User: The target is a glyoxalase family protein from Actinomycetes: MDLAATRIFTDDIDGLVAFYERVTGLAANRIHPLFAELVTPSGKLAIASTQTTAAMGDSGMRAGANHSVCLDFRVDDVDAAFETLRDGGTRVVQAPADMPWGNRSLLVADPDGNLVNVFAPLGAR

The starting nanobody, numbered sequentially along its chain: QLQLVESGGGLVQAGGSMRLSCAASRNIEGYITGWHRQAPGKQRELVAKILGDVAVYADSVKGRFTISRDNTKNTVYLQMNSLKVEDTAVYYCAARDLEAEYDYWGQGTQVTVSS

Here is the predicted structure of the unmutated complex.
């Protein structure tokens, strides 16, 4: 068994792709105008247009409807990521802070309001 | 296991039209589907692909070829108009499963455009 991907549906695929490229420093694989993926060492994020949801029937999938999902991105330098994301106009939910469980964490929202935690373990080099 | 079977190829005069069909063994709505071609001595190249209602075309066929899909028949079509001798190739139907990342290929159908 394997969690092959997380897929986000959006009305603005270019905007979401640009955001996650800034978070990860990776180039997305733009397989089709309606579908892109970011391949990380340990997981895959798929970004799909809401135009692709017809194949899923009456699923109720809508852009911006997530209120209980958080994506956790481990990075090398949270403060450097904060500078990059802030300069890009990212909505900051919580500026970088040292958390009681041993991580430095930045909490932002992507263009669709999905919650994104950008973190590094304290004591990482 | 998705199976793809092409039909509709053959001989046509330059300036003519031809329609290729690709029958899939199951529903293809969750796939990027399309057509590639390989001319003698050349690498296989993308001709057209479609997901949902959005199609992408190689520059060499834009305005002349139209890809379409009939989901009720699990079939992908390539309408080829204003055919040129350089369109001569084996045409392959292809599908990419977005979830599993498997590519599926048909056996190919020969299209020959004579001057």

Reply: All structures and binding effects here are computed by a model, not measured.

User: What does L51N/E99T do to the nanobody?

Reply: L51 in CDR2 rests against target H32 and T52, with a backbone hydrogen bond to H32, while E99 in CDR3 forms a salt bridge with target R7. The pair is strongly disfavored by the calculation and is dropped. The model cannot place this variant reliably, so neither mutation can be singled out.

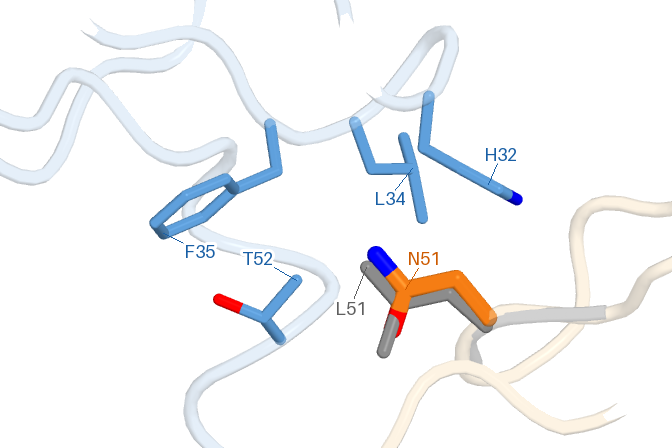
L51N overlaid on the earlier pose, with the old side chain gray, the new one orange, and target H32, L34, F35 and T52 blue. Each close-up shows one of several predicted models, with close polar atoms joined by dashes; the description keeps to bonds found in a majority of the models.

User: What about E29A/I50F?

Reply: E29 in CDR1 leans on target A55, and I50 grazes target H32. This variant greatly underperforms the start in silico. It has no dependable pose, so contacts cannot explain why.

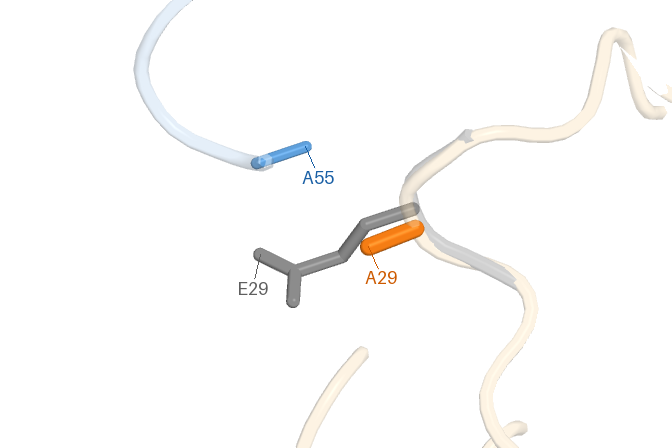
E29A overlaid on the earlier pose beside target A55.

User: And E99I?

Reply: This replaces the glutamate paired with target R7. It outperforms the start in silico and becomes the baseline. I99 packs against R7, and its backbone hydrogen-bonds to target K44. Arginine has a long hydrocarbon stem, and covering it may be worth more than an exposed salt bridge.

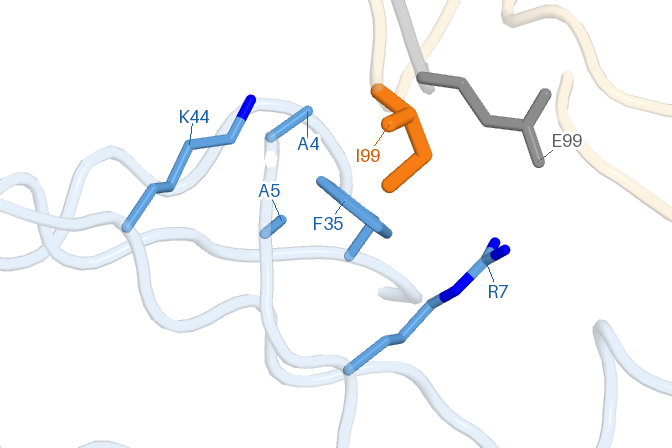
E99I among target A4, A5, R7, F35 and K44.

User: How does I32L fare?

Reply: Binder I32 in CDR1 touches target I31 and H32. The calculation favors leucine, which is carried forward. L32 contacts only H32, while binder L98 now reaches target I31, suggesting that the change in branching lets neighboring side chains fit better.

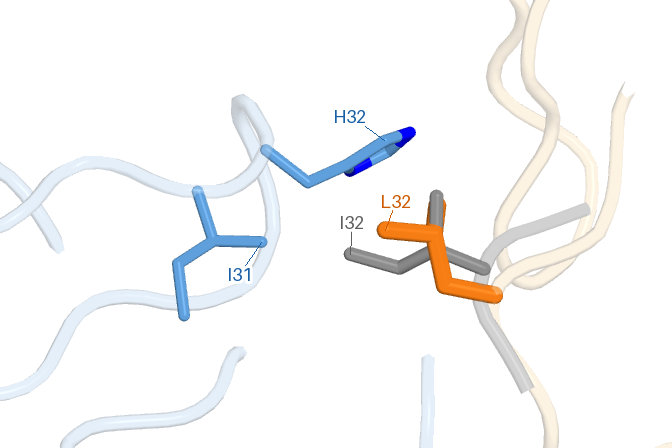
I32L beside target I31 and H32.

User: What happens with L51F/I99Q?

Reply: L51 sits on target H32 and T52, and I99 now lies against target R7 and F35. By the model, the variant is far less likely to bind than the baseline. F51 retains leucine's contacts, but Q99 only brushes target A4 and R7, and binder L98 leaves target I31. Lost nonpolar packing may contribute, although the mutations are not separated.

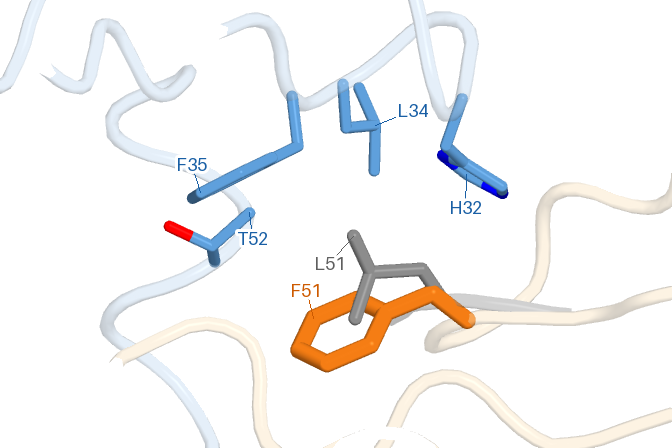
L51F with target H32, L34, F35 and T52.

User: And L98V?

Reply: L98 spans target I31 and F35. Valine underperforms in silico, so leucine stays. V98 keeps F35 but loses I31, probably because it is one carbon shorter.

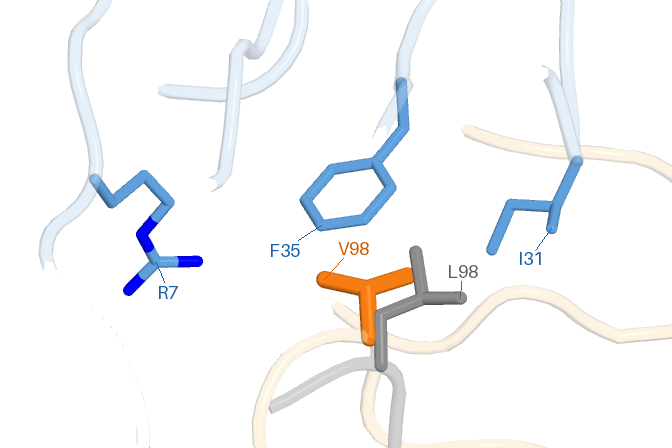
L98V near target R7, I31 and F35.

User: What if the step is L32F/I50M?

Reply: Binder L32 packs against target H32, which I50 only skims. The calculation strongly disfavors this combination. M50 remains peripheral, while F32 touches target I31, H32 and F35, and binder L98 loses I31. The ring may displace useful packing despite adding contacts, or methionine may disturb the nanobody itself.

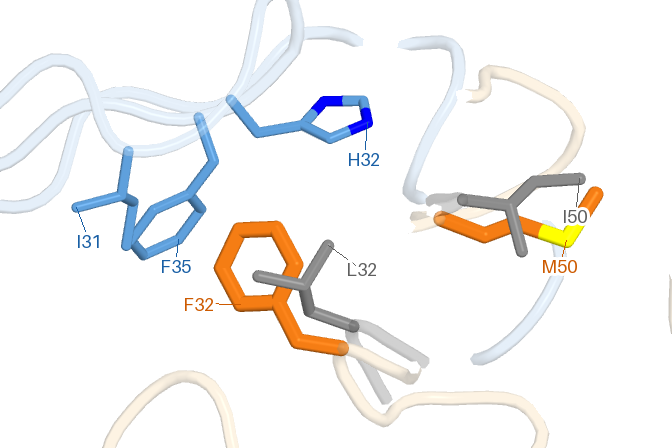
L32F/I50M beside target I31, H32 and F35.

User: How about E29D/L51F?

Reply: E29 contacts target A55, while L51 contacts target T52 and H32 and hydrogen-bonds to the latter through its backbone. The model rates this variant less likely to bind. The shorter D29 hardly reaches A55. F51 adds target F35 but loses the hydrogen bond, and binder L98 loses target I31. That last loss occurs in both F51 variants, hinting at crowding.

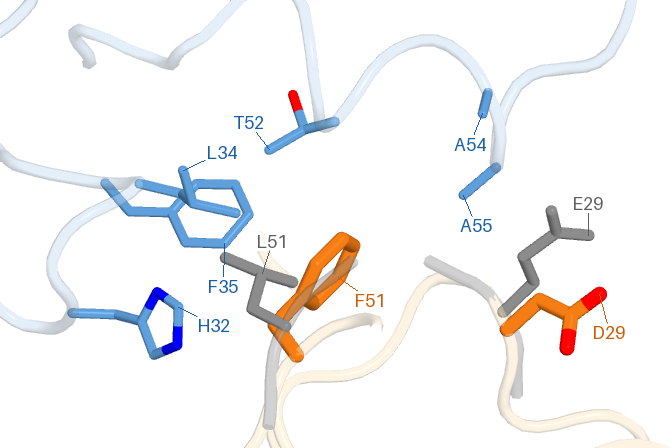
E29D/L51F with target H32, L34, F35, T52, A54 and A55.

User: What does L98V/I99L do?

Reply: L98 covers target I31 and F35, and I99 covers target R7 and F35. The pair underperforms the baseline in silico. V98 again misses I31, and L99 keeps R7 and makes a backbone hydrogen bond to target K44 but loses F35. A new salt bridge from binder R96 to target E37 apparently cannot compensate.

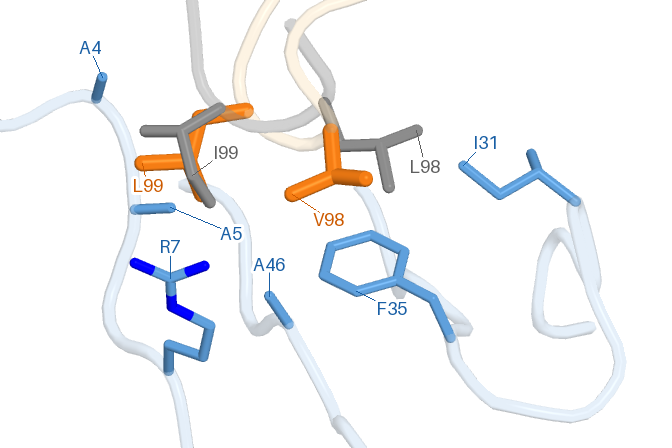
L98V/I99L among target A4, A5, R7, I31, F35 and A46.

User: And L51T by itself?

Reply: This replaces the leucine lying on target H32 and T52. Binding becomes far less likely, by the model. No reliable pose emerges, but threonine is plausibly too short and polar to cover this patch.

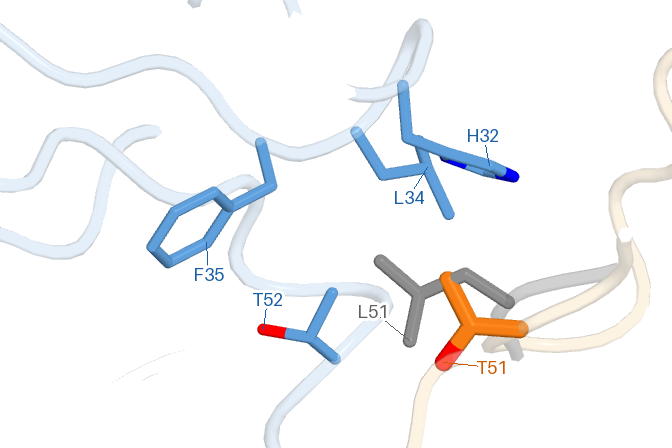
L51T overlaid on the earlier pose with target H32, L34, F35 and T52.

User: What comes of Y31M/E101S?

Reply: Binder Y31 has no consistent target contact. E101 forms a salt bridge with target K44 but also sits near the negatively charged target E37. The pair is favored by the calculation and joins the baseline. S101 hydrogen-bonds to K44, possibly preserving a useful interaction without the repulsion. M31 makes no steady contact, though an indirect contribution remains possible.

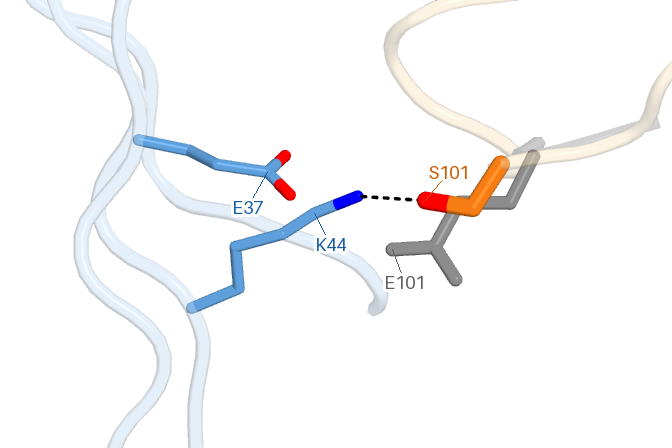
E101S beside target E37 and K44.

User: How does L98Y compare?

Reply: L98 touches target I31 and F35 and now has a backbone hydrogen bond to target K44. Tyrosine underperforms by a wide margin in silico. It gains a hydrogen bond to target R7 but loses I31, while binder I99 loses target A5 and F35. The larger ring seems to disrupt packing at both positions.

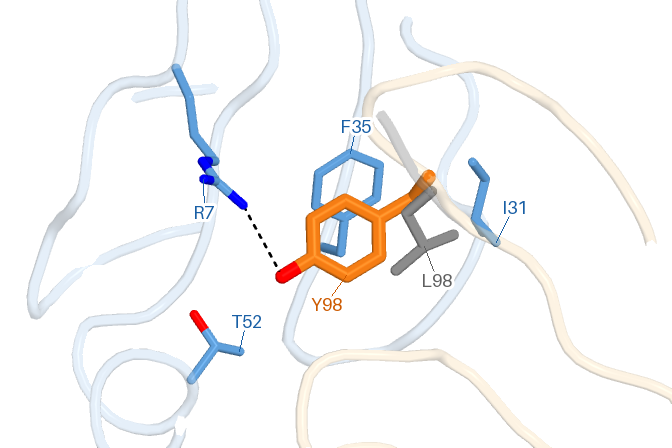
L98Y with target R7, I31, F35 and T52.

User: And R96L?

Reply: Binder R96 has no stable target contact in the baseline. Leucine performs about equally in silico and is not kept. It only grazes target I31, probably too lightly to matter.

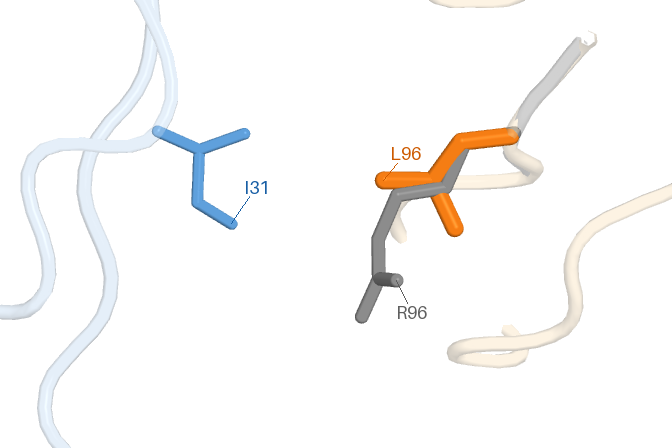
R96L near target I31.

User: What about L98D/S101R?

Reply: L98 packs against target I31 and F35, and both its backbone and S101 hydrogen-bond to target K44. The calculation heavily disfavors this step. The pose is uncertain, but an acid on a nonpolar patch and an arginine beside lysine could both be costly.

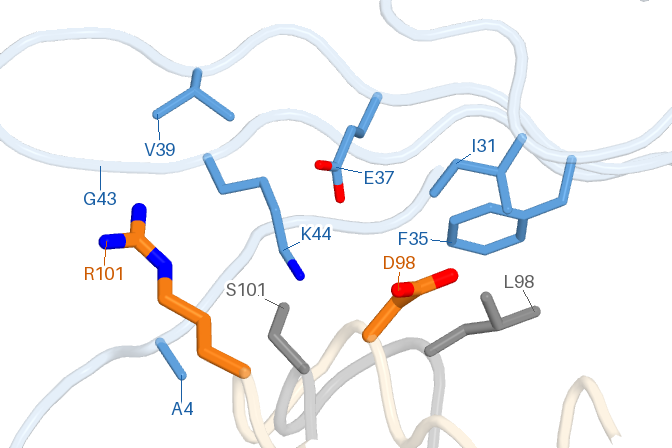
L98D/S101R with target A4, I31, F35, E37, V39, G43 and K44.

User: What does G52A/Y102E change?

Reply: Neither G52 in CDR2 nor Y102 in CDR3 steadily touches the target. The variant outperforms the baseline in silico and replaces it. A52 lightly touches target L34 and Q51, E102 has no steady contact, and binder I99 loses target A5. These contacts explain little. Alanine might stiffen the loop, but either mutation could be responsible.

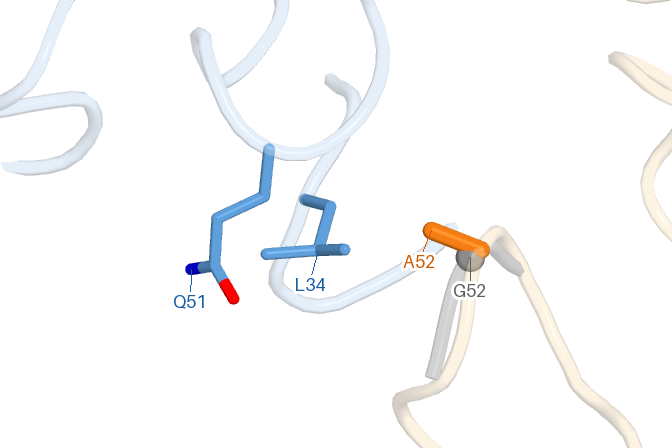
G52A beside target L34 and Q51.

User: And L51D?

Reply: L51 now nestles against target H32, L34 and T52. With aspartate, the model finds binding much less likely and gives no trustworthy pose. Burying a charge here would probably be expensive, consistent with the asparagine and threonine variants.

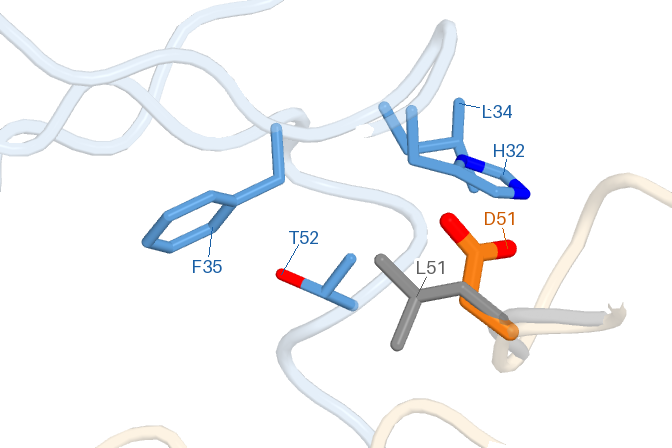
L51D overlaid on the earlier pose with target H32, L34, F35 and T52.

User: What does L98D do alone?

Reply: It replaces the leucine bridging target I31 and F35. The mutation is strongly disfavored by the calculation. D98 retains both contacts and the backbone bond to target K44, but brings negative charge near target E37. Repulsion and the cost of stripping water from the acid are likely reasons.

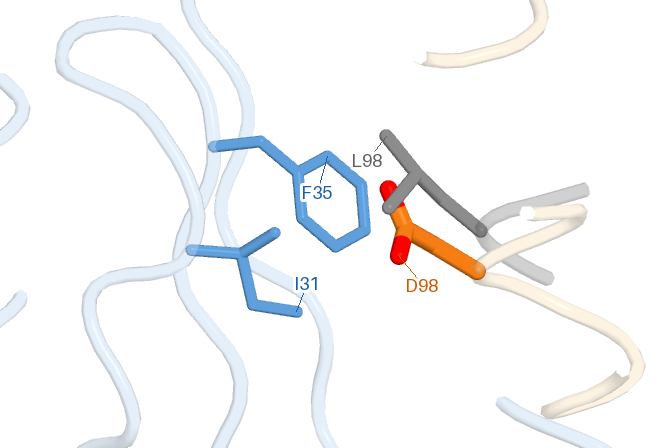
L98D against target I31 and F35.

User: How about V54L?

Reply: V54 in CDR2 touches target H32 and L34, with a backbone hydrogen bond to H32. Leucine is about as likely to bind, by the model, so valine stays. L54 keeps those interactions and adds target P33, suggesting spare room that brings little reward when filled.

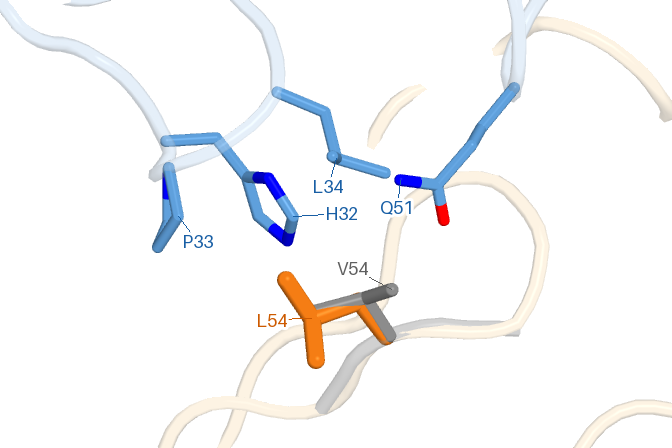
V54L with target H32, P33, L34 and Q51.

User: Which design comes out best overall?

Reply: The nanobody carrying Y31M/I32L/G52A/E99I/E101S/Y102E far outperforms the start in silico, with moderate confidence in its predicted interface.

Its sequence: QLQLVESGGGLVQAGGSMRLSCAASRNIEGMLTGWHRQAPGKQRELVAKILADVAVYADSVKGRFTISRDNTKNTVYLQMNSLKVEDTAVYYCAARDLIASEDYWGQGTQVTVSS

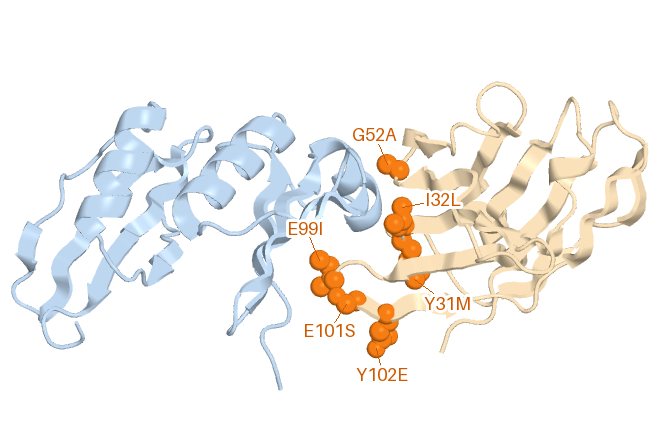
The final complex, with the target pale blue, the binder pale orange and the changed side chains as orange spheres.

User: What does this target want from a binder?

Reply: The predictions favor medium-sized aliphatic side chains around the target stretch from I31 to F35. In CDR2, that means leucine at 51 and valine or leucine at 54, both making backbone hydrogen bonds to target H32. Binder K49 bonds to the backbone of target I31 and V56 rests on target P33, though neither is varied. In CDR1, leucine is favored at 32 against target H32, and E29 keeps its contact with target A55.

In CDR3, the model prefers leucine at 98 to span target I31 and F35, and isoleucine at 99 against target R7 and F35. Both backbones bond to target K44, as does the small, neutral S101, whose benefit is seen only alongside Y31M.

The predictions argue against short polar residues at binder position 51, against shorter, aromatic or acidic residues at 98, and against negative charge near target E37. Phenylalanine at binder 32 or 51 also looks unfavorable, though it appears only in paired mutations. Extra contacts seem to help little when they cost binder L98 its hold on target I31.